User: My target is a bacterial DUF2620 domain-containing protein, possibly just one domain of it: MKKIVIGGQIDKNEVKDLVEKFSEGQFEIDIKSDLDAAMAVKSGQADYYVGACNTGGGGALAMALALLGRENCVTVSMPGNVMPEAEIRENVQSGKTAFGFTAQHKETVIPIIMDELKKTII

My starting design is an antibody Fv: VH: QVQLQQSDAELVKPGASVKISCKASGYTFPNREFHWVKQKPEQGLEWIGYINSKFDNTKYNEKFKGKATLTADKSSSTAYMQLNSLTSEDSAVYFCKMTRGAYWGQGTTLTVSS VL: DIVMTQSQKFMSTSLGNRVSVTCKASQNINELLAWFQQKPGQSPKTLIYSASRRASGVPDRFTGSGSGTDFTLTINNVQSEDLAEYFCQQYYTPPLTFGGGTKLEIK

Predicted starting complex, target first:
């Protein structure tokens, strides 16, 4: 099975629960520190990184940006600003492997990300 | 619109090698898996393996290790499968399939004749 | 290796009928099952993924169901263009494996 690692700064258990719910048994899911999560994706031990913070991608994606590069990472929400659904889908479709967002938006963005990721593995 | 165009049918001698291509068009070639499938009449479909062009990693069906070699050229959006030491058992139609939208190539017929 | 079994190699039906094609996995594969349609002389076409989700452009009369080891493709209101062979495939773990296929004939 493809593997998603949960990183980020906050709400790791809540993010994992949502990712598990919307994965529908199609992904293996682990929580790791930001460094270990980014390293797991870089080495191919994991396929995707998902993480939350209070300020969107900055705190959630710091290690992912450093190790995977900006072209592989996307911030899908910030305080007061959620990326439109179509744009979130386009970023998953383009092959991004690391997704950061504001924890308040986890219920909005995770279902969209997971719907597109399930299409990726078929 | 995304399309997969495979190379033309091949007629080859036993012991030779062949390289089948699968060119994706209509998009950029990021993090996707190109799968290869063998179809013989009466034997159904067999999965050969895949290549992920972004991370350059492969997985093979153990049955095809040493027989098939999967490569990709990101600059041309083309996946390749090389088949070595051909025998009549390798005569089949070979399909490529790209993940994410499940696009299939038209198939490449390989005939290995003595 | 996970063995995918389609116990019915051939099925016959009439236009407008409902048919069910079954597929059994030798072990639990969750919902990581796809159904493909292959018309004579053509490449396969993806009908169903994730056991029950229709691929883009697939008519509503095709439905998938099941989880774990037992899976069903149901074709409601069979049309003449549904003359094809139908394959299941698991993508839970490599090697990815296909069922032996079910050929649908229309009387």
């Amino acid at each position: 099975m493809k593997k998603i690692v949960i990183g980020g700064q906050i709400d790791k258990n809540e993010v994992k629960d949502l990712v598990e719910k919307f994965s529908e048994g199609q992904f293996e899911i682990d929580i790791k520190s930001d460094l270990d999560a980014a390293m797991a994706v870089k080495s191919g031990q994991a396929d995707y990184y998902v993480g939350a913070c209070n300020t969107g991608g900055g705190g959630a994606l710091a290690m992912a940006l450093a190790l995977l590069g900006r072209e592989n990472c996307v911030t899908v929400s910030m305080p007061g600003n959620v990326m439109p659904e179509a744009e979130i889908r386009e970023n998953v479709q383009s092959g991004k492997t690391a997704f950061g967002f504001t924890a308040q938006h986890k219920e909005t963005v995770i279902p969209i990300i997971m719907d597109e990721l399930k299409k990726t593995i078929i | 619109q995304v399309q997969l165009q495979q190379s033309d049918a091949e007629l080859v001698k036993p012991g030779a090698s062949v390289k089948i291509s699968c060119k994706a068009s209509g998009y950029t070639f990021p993090n996707r898996e190109f799968h290869w499938v063998k179809q013989k009449p009466e034997q159904g479909l067999e999965w050969i393996g895949y290549i992920n062009s972004k991370f350059d990693n492969t997985k093979y069906n153990e049955k095809f290790k040493g027989k098939a070699t999967l490569t990709a050229d990101k600059s041309s959006s083309t996946a390749y499968m090389q088949l070595n030491s051909l025998t009549s058992e390798d005569s089949a139609v070979y399909f490529c399939k790209m993940t994410r939208g499940a696009y299939w190539g038209q198939g490449t017929t390989l005939t290995v004749s003595s | 290796d996970i063995v995918m079994t389609q116990s019915q190699k051939f099925m016959s039906t009439s236009l407008g009928n409902r048919v069910s094609v079954t597929c059994k996995a030798s072990q639990n594969i969750n919902e990581l099952l796809a159904w493909f349609q292959q018309k004579p002389g053509q490449s396969p076409k993806t009908l169903i993924y994730s056991a029950s989700r229709r691929a883009s452009g697939v008519p509503d009369r095709f439905t998938g169901s099941g989880s774990g080891t037992d899976f069903t493709l149901t074709i409601n209101n069979v049309q003449s263009e549904d003359l094809a062979e139908y394959f299941c495939q698991q993508y839970y773990t490599p090697p990815l494996t296909f069922g032996g296929g079910t050929k649908l004939e229309i009387k």

How does it sit on the target?

Expert: All structures and binding outcomes here are computed, not measured. Numbering runs sequentially along the heavy chain (HC) and light chain (LC).

The Fv engages both ends of the target chain. HC T99, HC R100, LC Y49 and LC Y91 gather around the target's C-terminal residues, K119 to I122. LC L32 and Y92 meet target M1, while HC E33 forms a salt bridge with target K2. This design is our first reference.

User: In CDR-L2, LC S50 hydrogen-bonds to target Q26. Does LC S50T increase binding, decrease it or leave it unchanged?

Expert: Predicted binding decreases, and no reliable pose emerges. Threonine keeps the hydroxyl, but branching so near the backbone may misalign it.

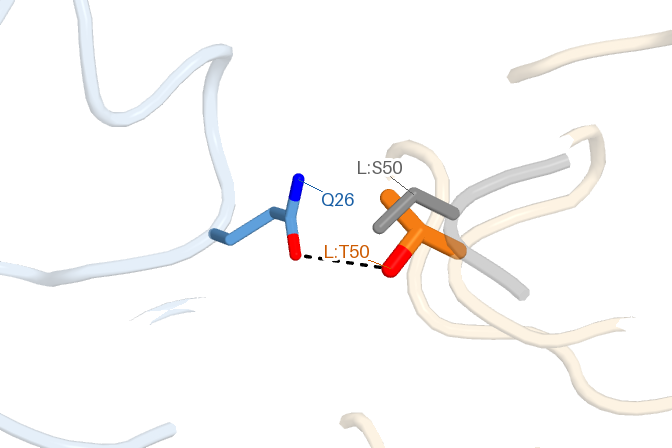
LC S50T beside target Q26, with the old side chain gray, the new one orange and target residues blue. Throughout, dashed lines are the polar contacts of just the one model drawn; the text goes by what most predictions agree on, which may be fewer bonds.

User: HC G101, in CDR-H3, only grazes target K119 and I122. Is binding lost with HC G101I?

Expert: Yes, predicted binding declines sharply, leaving the placement uncertain. The loop may need glycine's small size or backbone freedom beside the target's tail.

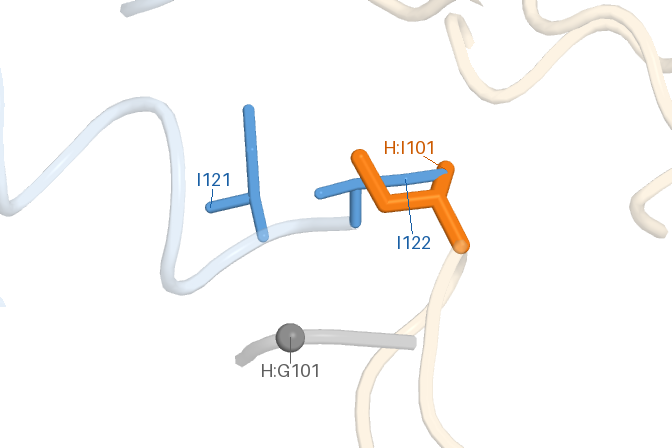
HC G101I laid onto the earlier design's pose, near target I121 and I122.

User: LC Y92, in CDR-L3, rests against target M1 and shares a backbone hydrogen bond with it. If I order LC Y92F, should I expect better or worse binding?

Expert: Neither, it's predicted to be about the same. Both contacts survive, suggesting the hydroxyl is dispensable, and HC N31 gains a hydrogen bond to the target's G95 backbone. The reference stays.

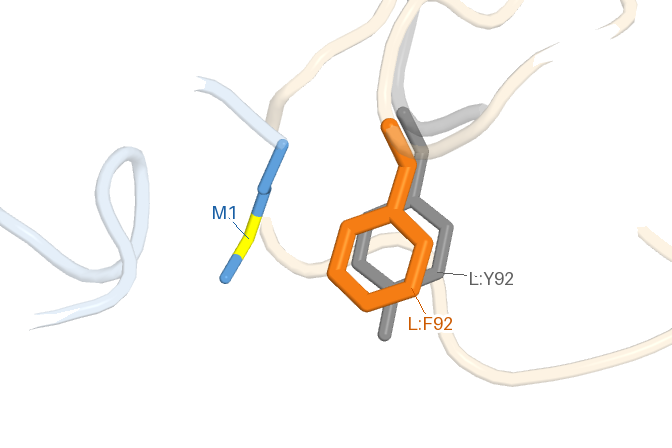
LC Y92F next to target M1.

User: Back to LC S50, the partner of target Q26. How does LC S50D change affinity?

Expert: It probably lowers it greatly, and the model settles on no pose. A carboxylate cannot donate a hydrogen bond as serine does, and may be costly to bury here.

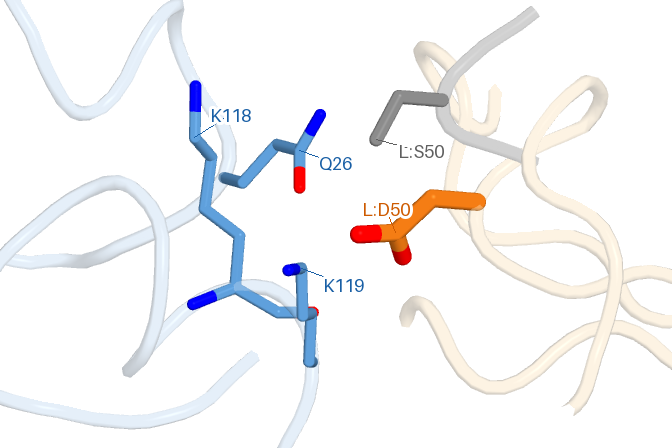
LC S50D with target Q26, K118 and K119.

User: HC F55, in CDR-H2, leans on target T97, and HC K97, in CDR-H3, just brushes target I122. What is the impact of HC F55W+K97E?

Expert: Predicted binding strength decreases steeply, with no dependable pose. The larger ring might crowd the interface, or the reversed charge might repel the target's C-terminal carboxylate. This trial cannot separate them.

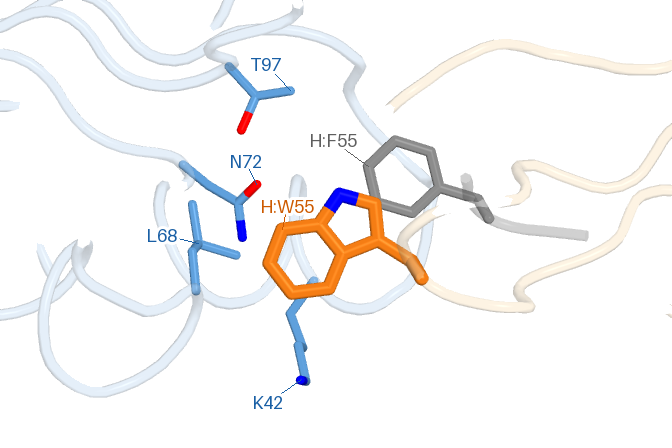
HC F55W among target K42, L68, N72 and T97.

User: LC N30, in CDR-L1, hydrogen-bonds to the backbone of target G25. Would you expect LC N30R to destabilise the complex?

Expert: No, stability likely stays the same. Arginine lies against target M1 and G25, perhaps offsetting the lost bond, and HC N31 again bonds to the target's G95 backbone. The mutation isn't kept.

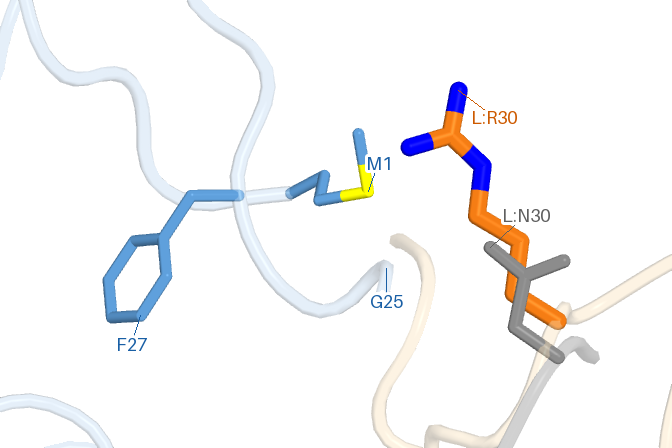
LC N30R near target M1, G25 and F27.

User: In the same loop, LC L32 contacts target M1 and Q26. How would you classify binding with LC L32W?

Expert: Greatly decreased, by prediction, with no convincing pose. Tryptophan is probably too large for the space leucine fills.

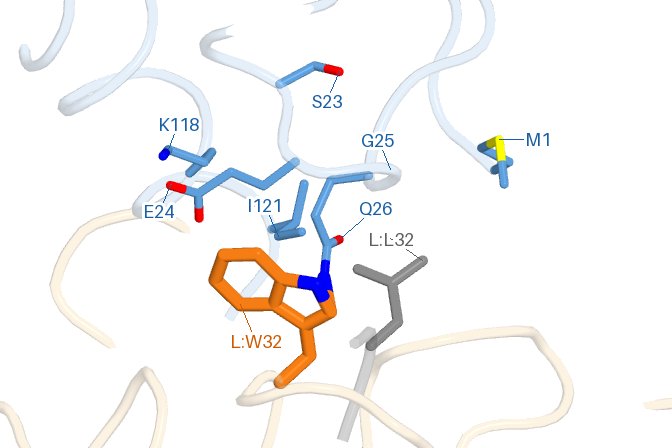
LC L32W amid target M1, G25, Q26 and neighbouring residues.

User: HC F55 touches target T97, and LC S50 bonds to target Q26. Is binding lost with HC F55H + LC S50Q?

Expert: No, predicted binding is preserved. Histidine hydrogen-bonds to the target's G95 backbone, while glutamine bonds to target E24 and lies against Q26. Being unbranched at its base and able to donate, glutamine may avoid the difficulties of threonine and aspartate. Other contacts come and go, and one mutation could mask the other. Neither is kept.

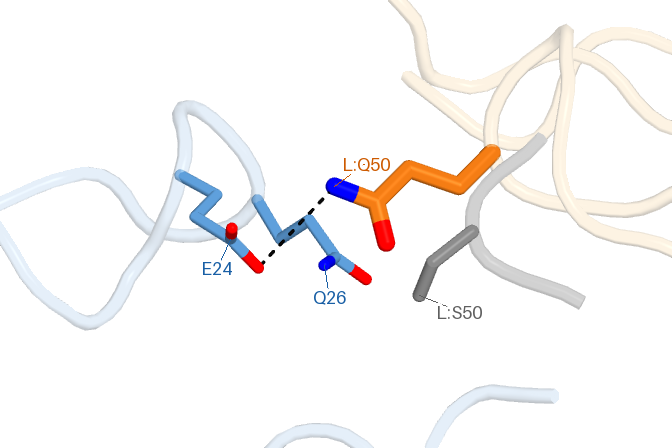
LC S50Q with target E24 and Q26.

User: I'm considering LC N30F, replacing the asparagine bonded to the target's G25 backbone. Better or worse than the reference?

Expert: Much worse; predicted binding drops and the pose is unresolved. Arginine was tolerated without that bond, so the rigid, nonpolar ring is the likelier problem.

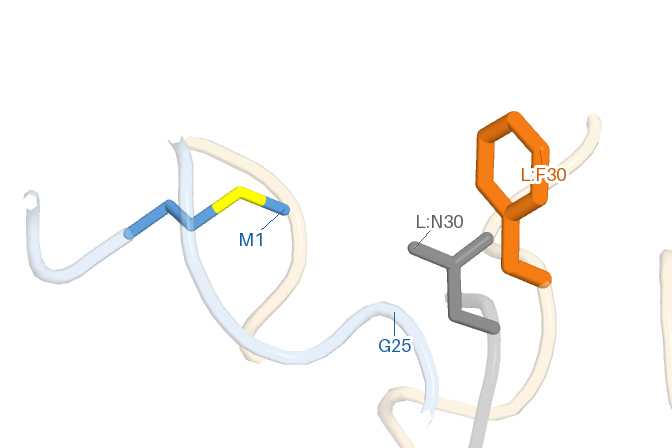
LC N30F beside target M1 and G25.

User: LC Y92 meets target M1 through packing and a backbone bond. How does LC Y92D change affinity?

Expert: It probably lowers it, and no clear pose results. Short, charged aspartate likely offers methionine too little nonpolar surface.

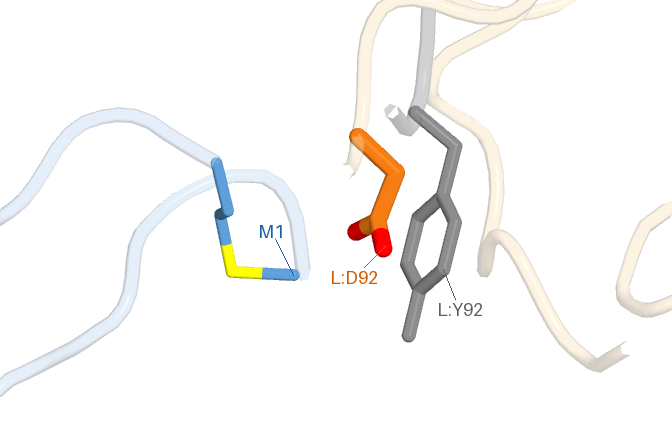
LC Y92D next to target M1.

User: LC L32 and Y92 both touch target M1, and L32 also reaches target Q26. What is the impact of LC L32N+Y92L?

Expert: Predicted binding strength is essentially unaffected. Asparagine bonds to the target's G25 backbone and still contacts Q26, while leucine keeps both contacts with target M1, suggesting no ring is needed there. LC A34 also gains contact with target I122, and LC Y91 a bond to target Q26. The reference remains the starting design.

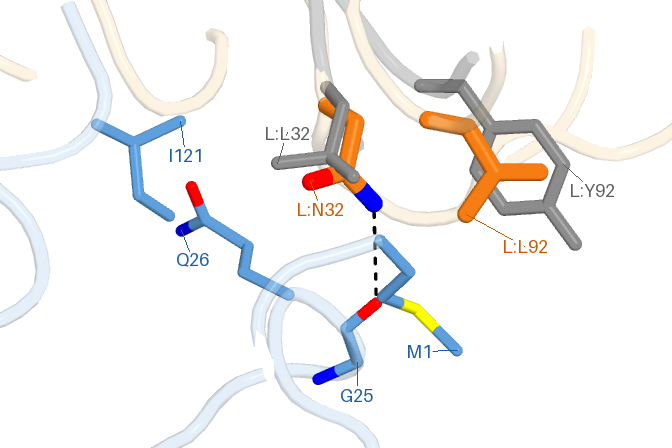
LC L32N+Y92L with target M1, G25, Q26 and I121.

User: HC R100, in CDR-H3, contacts target Q93, forms a salt bridge with E116, and hydrogen-bonds to T120 and the I122 backbone. LC Y92 sits against target M1. Would HC R100G + LC Y92K destabilise the complex?

Expert: No, the complex is likely stabilised, and this becomes the reference. Glycine gives up the salt bridge but makes backbone-to-backbone hydrogen bonds with both target T120 and I122, perhaps letting the loop fit the tail more closely. Lysine keeps both contacts with target M1, plausibly packing through its hydrocarbon stem. LC E31 does come near the like-charged target E24. Neither mutation can be credited alone.

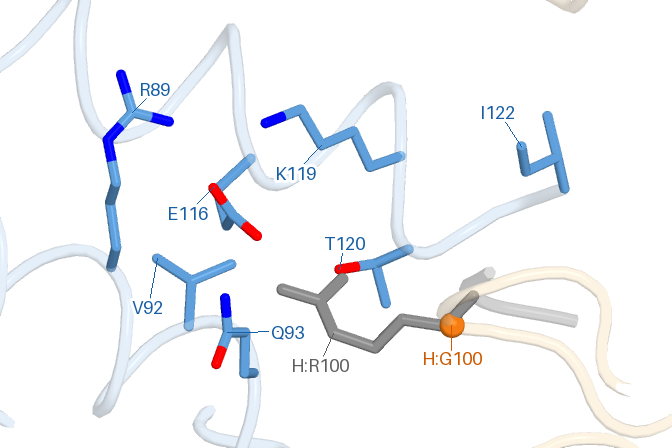
HC R100G with target Q93, E116, T120, I122 and their neighbours.

User: In this reference, HC R32 of CDR-H1 hydrogen-bonds to the backbone of target Q93. How would you classify binding with HC R32N?

Expert: Decreased, in the prediction. Asparagine makes no lasting target contact, probably because it is too short. A new contact between HC F29 and target S94 apparently doesn't compensate, so arginine stays.

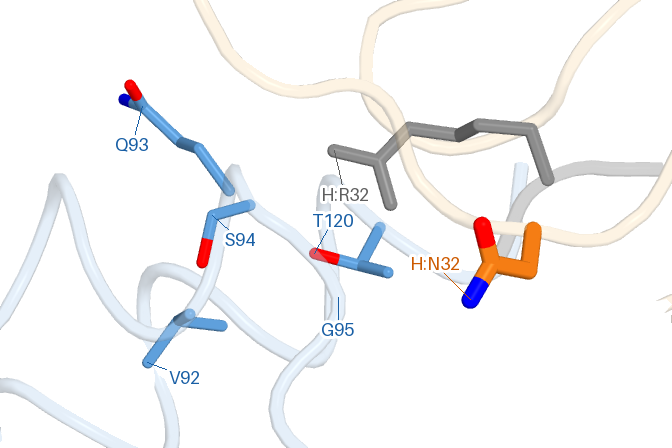
HC R32N near target Q93, S94 and G95.

User: HC N52, in CDR-H2, has no consistent target contact. Is binding lost with HC N52K?

Expert: No, a large gain is predicted, making this the new reference. Lysine forms a salt bridge with target D47. HC K54 trades its bond to target N72 for a salt bridge with E71, HC F55 meets target K42, and HC N31 leaves target G95. LC E31 no longer lies close to target E24. The new charge pairs probably outweigh HC E33's approach to the like-charged target D47.

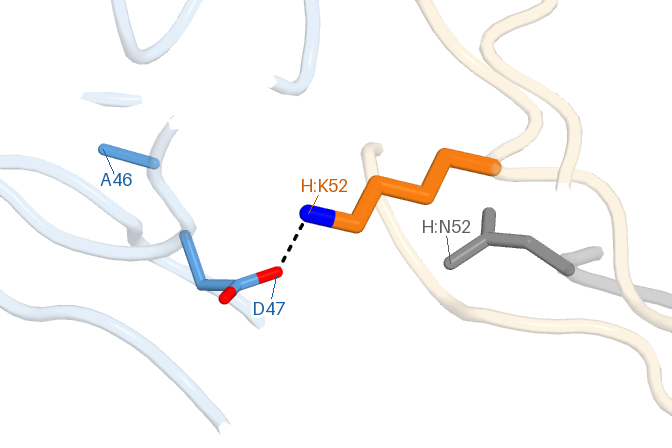
HC N52K beside target A46 and D47.

User: Which design is best overall?

Expert: The one carrying HC N52K+R100G + LC Y92K, predicted to bind far better than the start, with a confidently modelled interface.

Its sequence is: VH: QVQLQQSDAELVKPGASVKISCKASGYTFPNREFHWVKQKPEQGLEWIGYIKSKFDNTKYNEKFKGKATLTADKSSSTAYMQLNSLTSEDSAVYFCKMTGGAYWGQGTTLTVSS VL: DIVMTQSQKFMSTSLGNRVSVTCKASQNINELLAWFQQKPGQSPKTLIYSASRRASGVPDRFTGSGSGTDFTLTINNVQSEDLAEYFCQQYKTPPLTFGGGTKLEIK

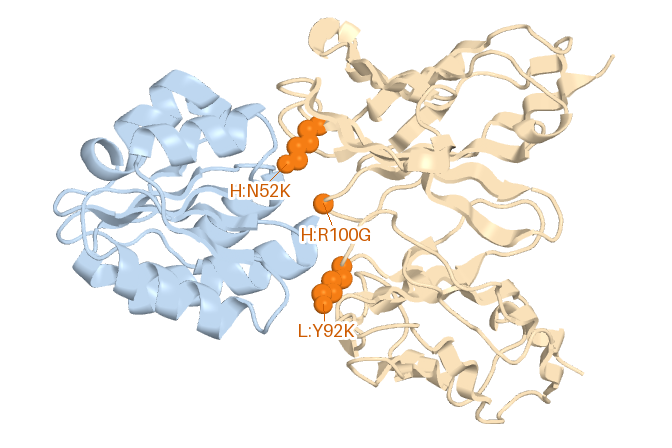
The final complex, with the target pale blue, the binder pale orange and side chains that differ from the start as orange spheres.

User: So what does this target want from a binder?

Expert: The predictions favor a close fit at both termini. Glycine at HC 100 pairs with the backbone of target T120 and I122, with glycine also preferred at HC 101, while HC T99, LC Y49 and LC Y91 pack around the tail. Target M1 suits a medium-sized residue at LC 32 and one with nonpolar surface at LC 92.

Around these, they favor complementary charges: lysines at HC 52 and 54 for target D47 and E71, HC E33 for target K2, and LC R53 for target D115. They also favor arginine's reach at HC 32, and serine, or possibly glutamine, at LC 50.

They argue against phenylalanine at LC 30, tryptophan at LC 32, isoleucine at HC 101, threonine at LC 50, aspartate at LC 50 or 92, and the combination HC F55W+K97E.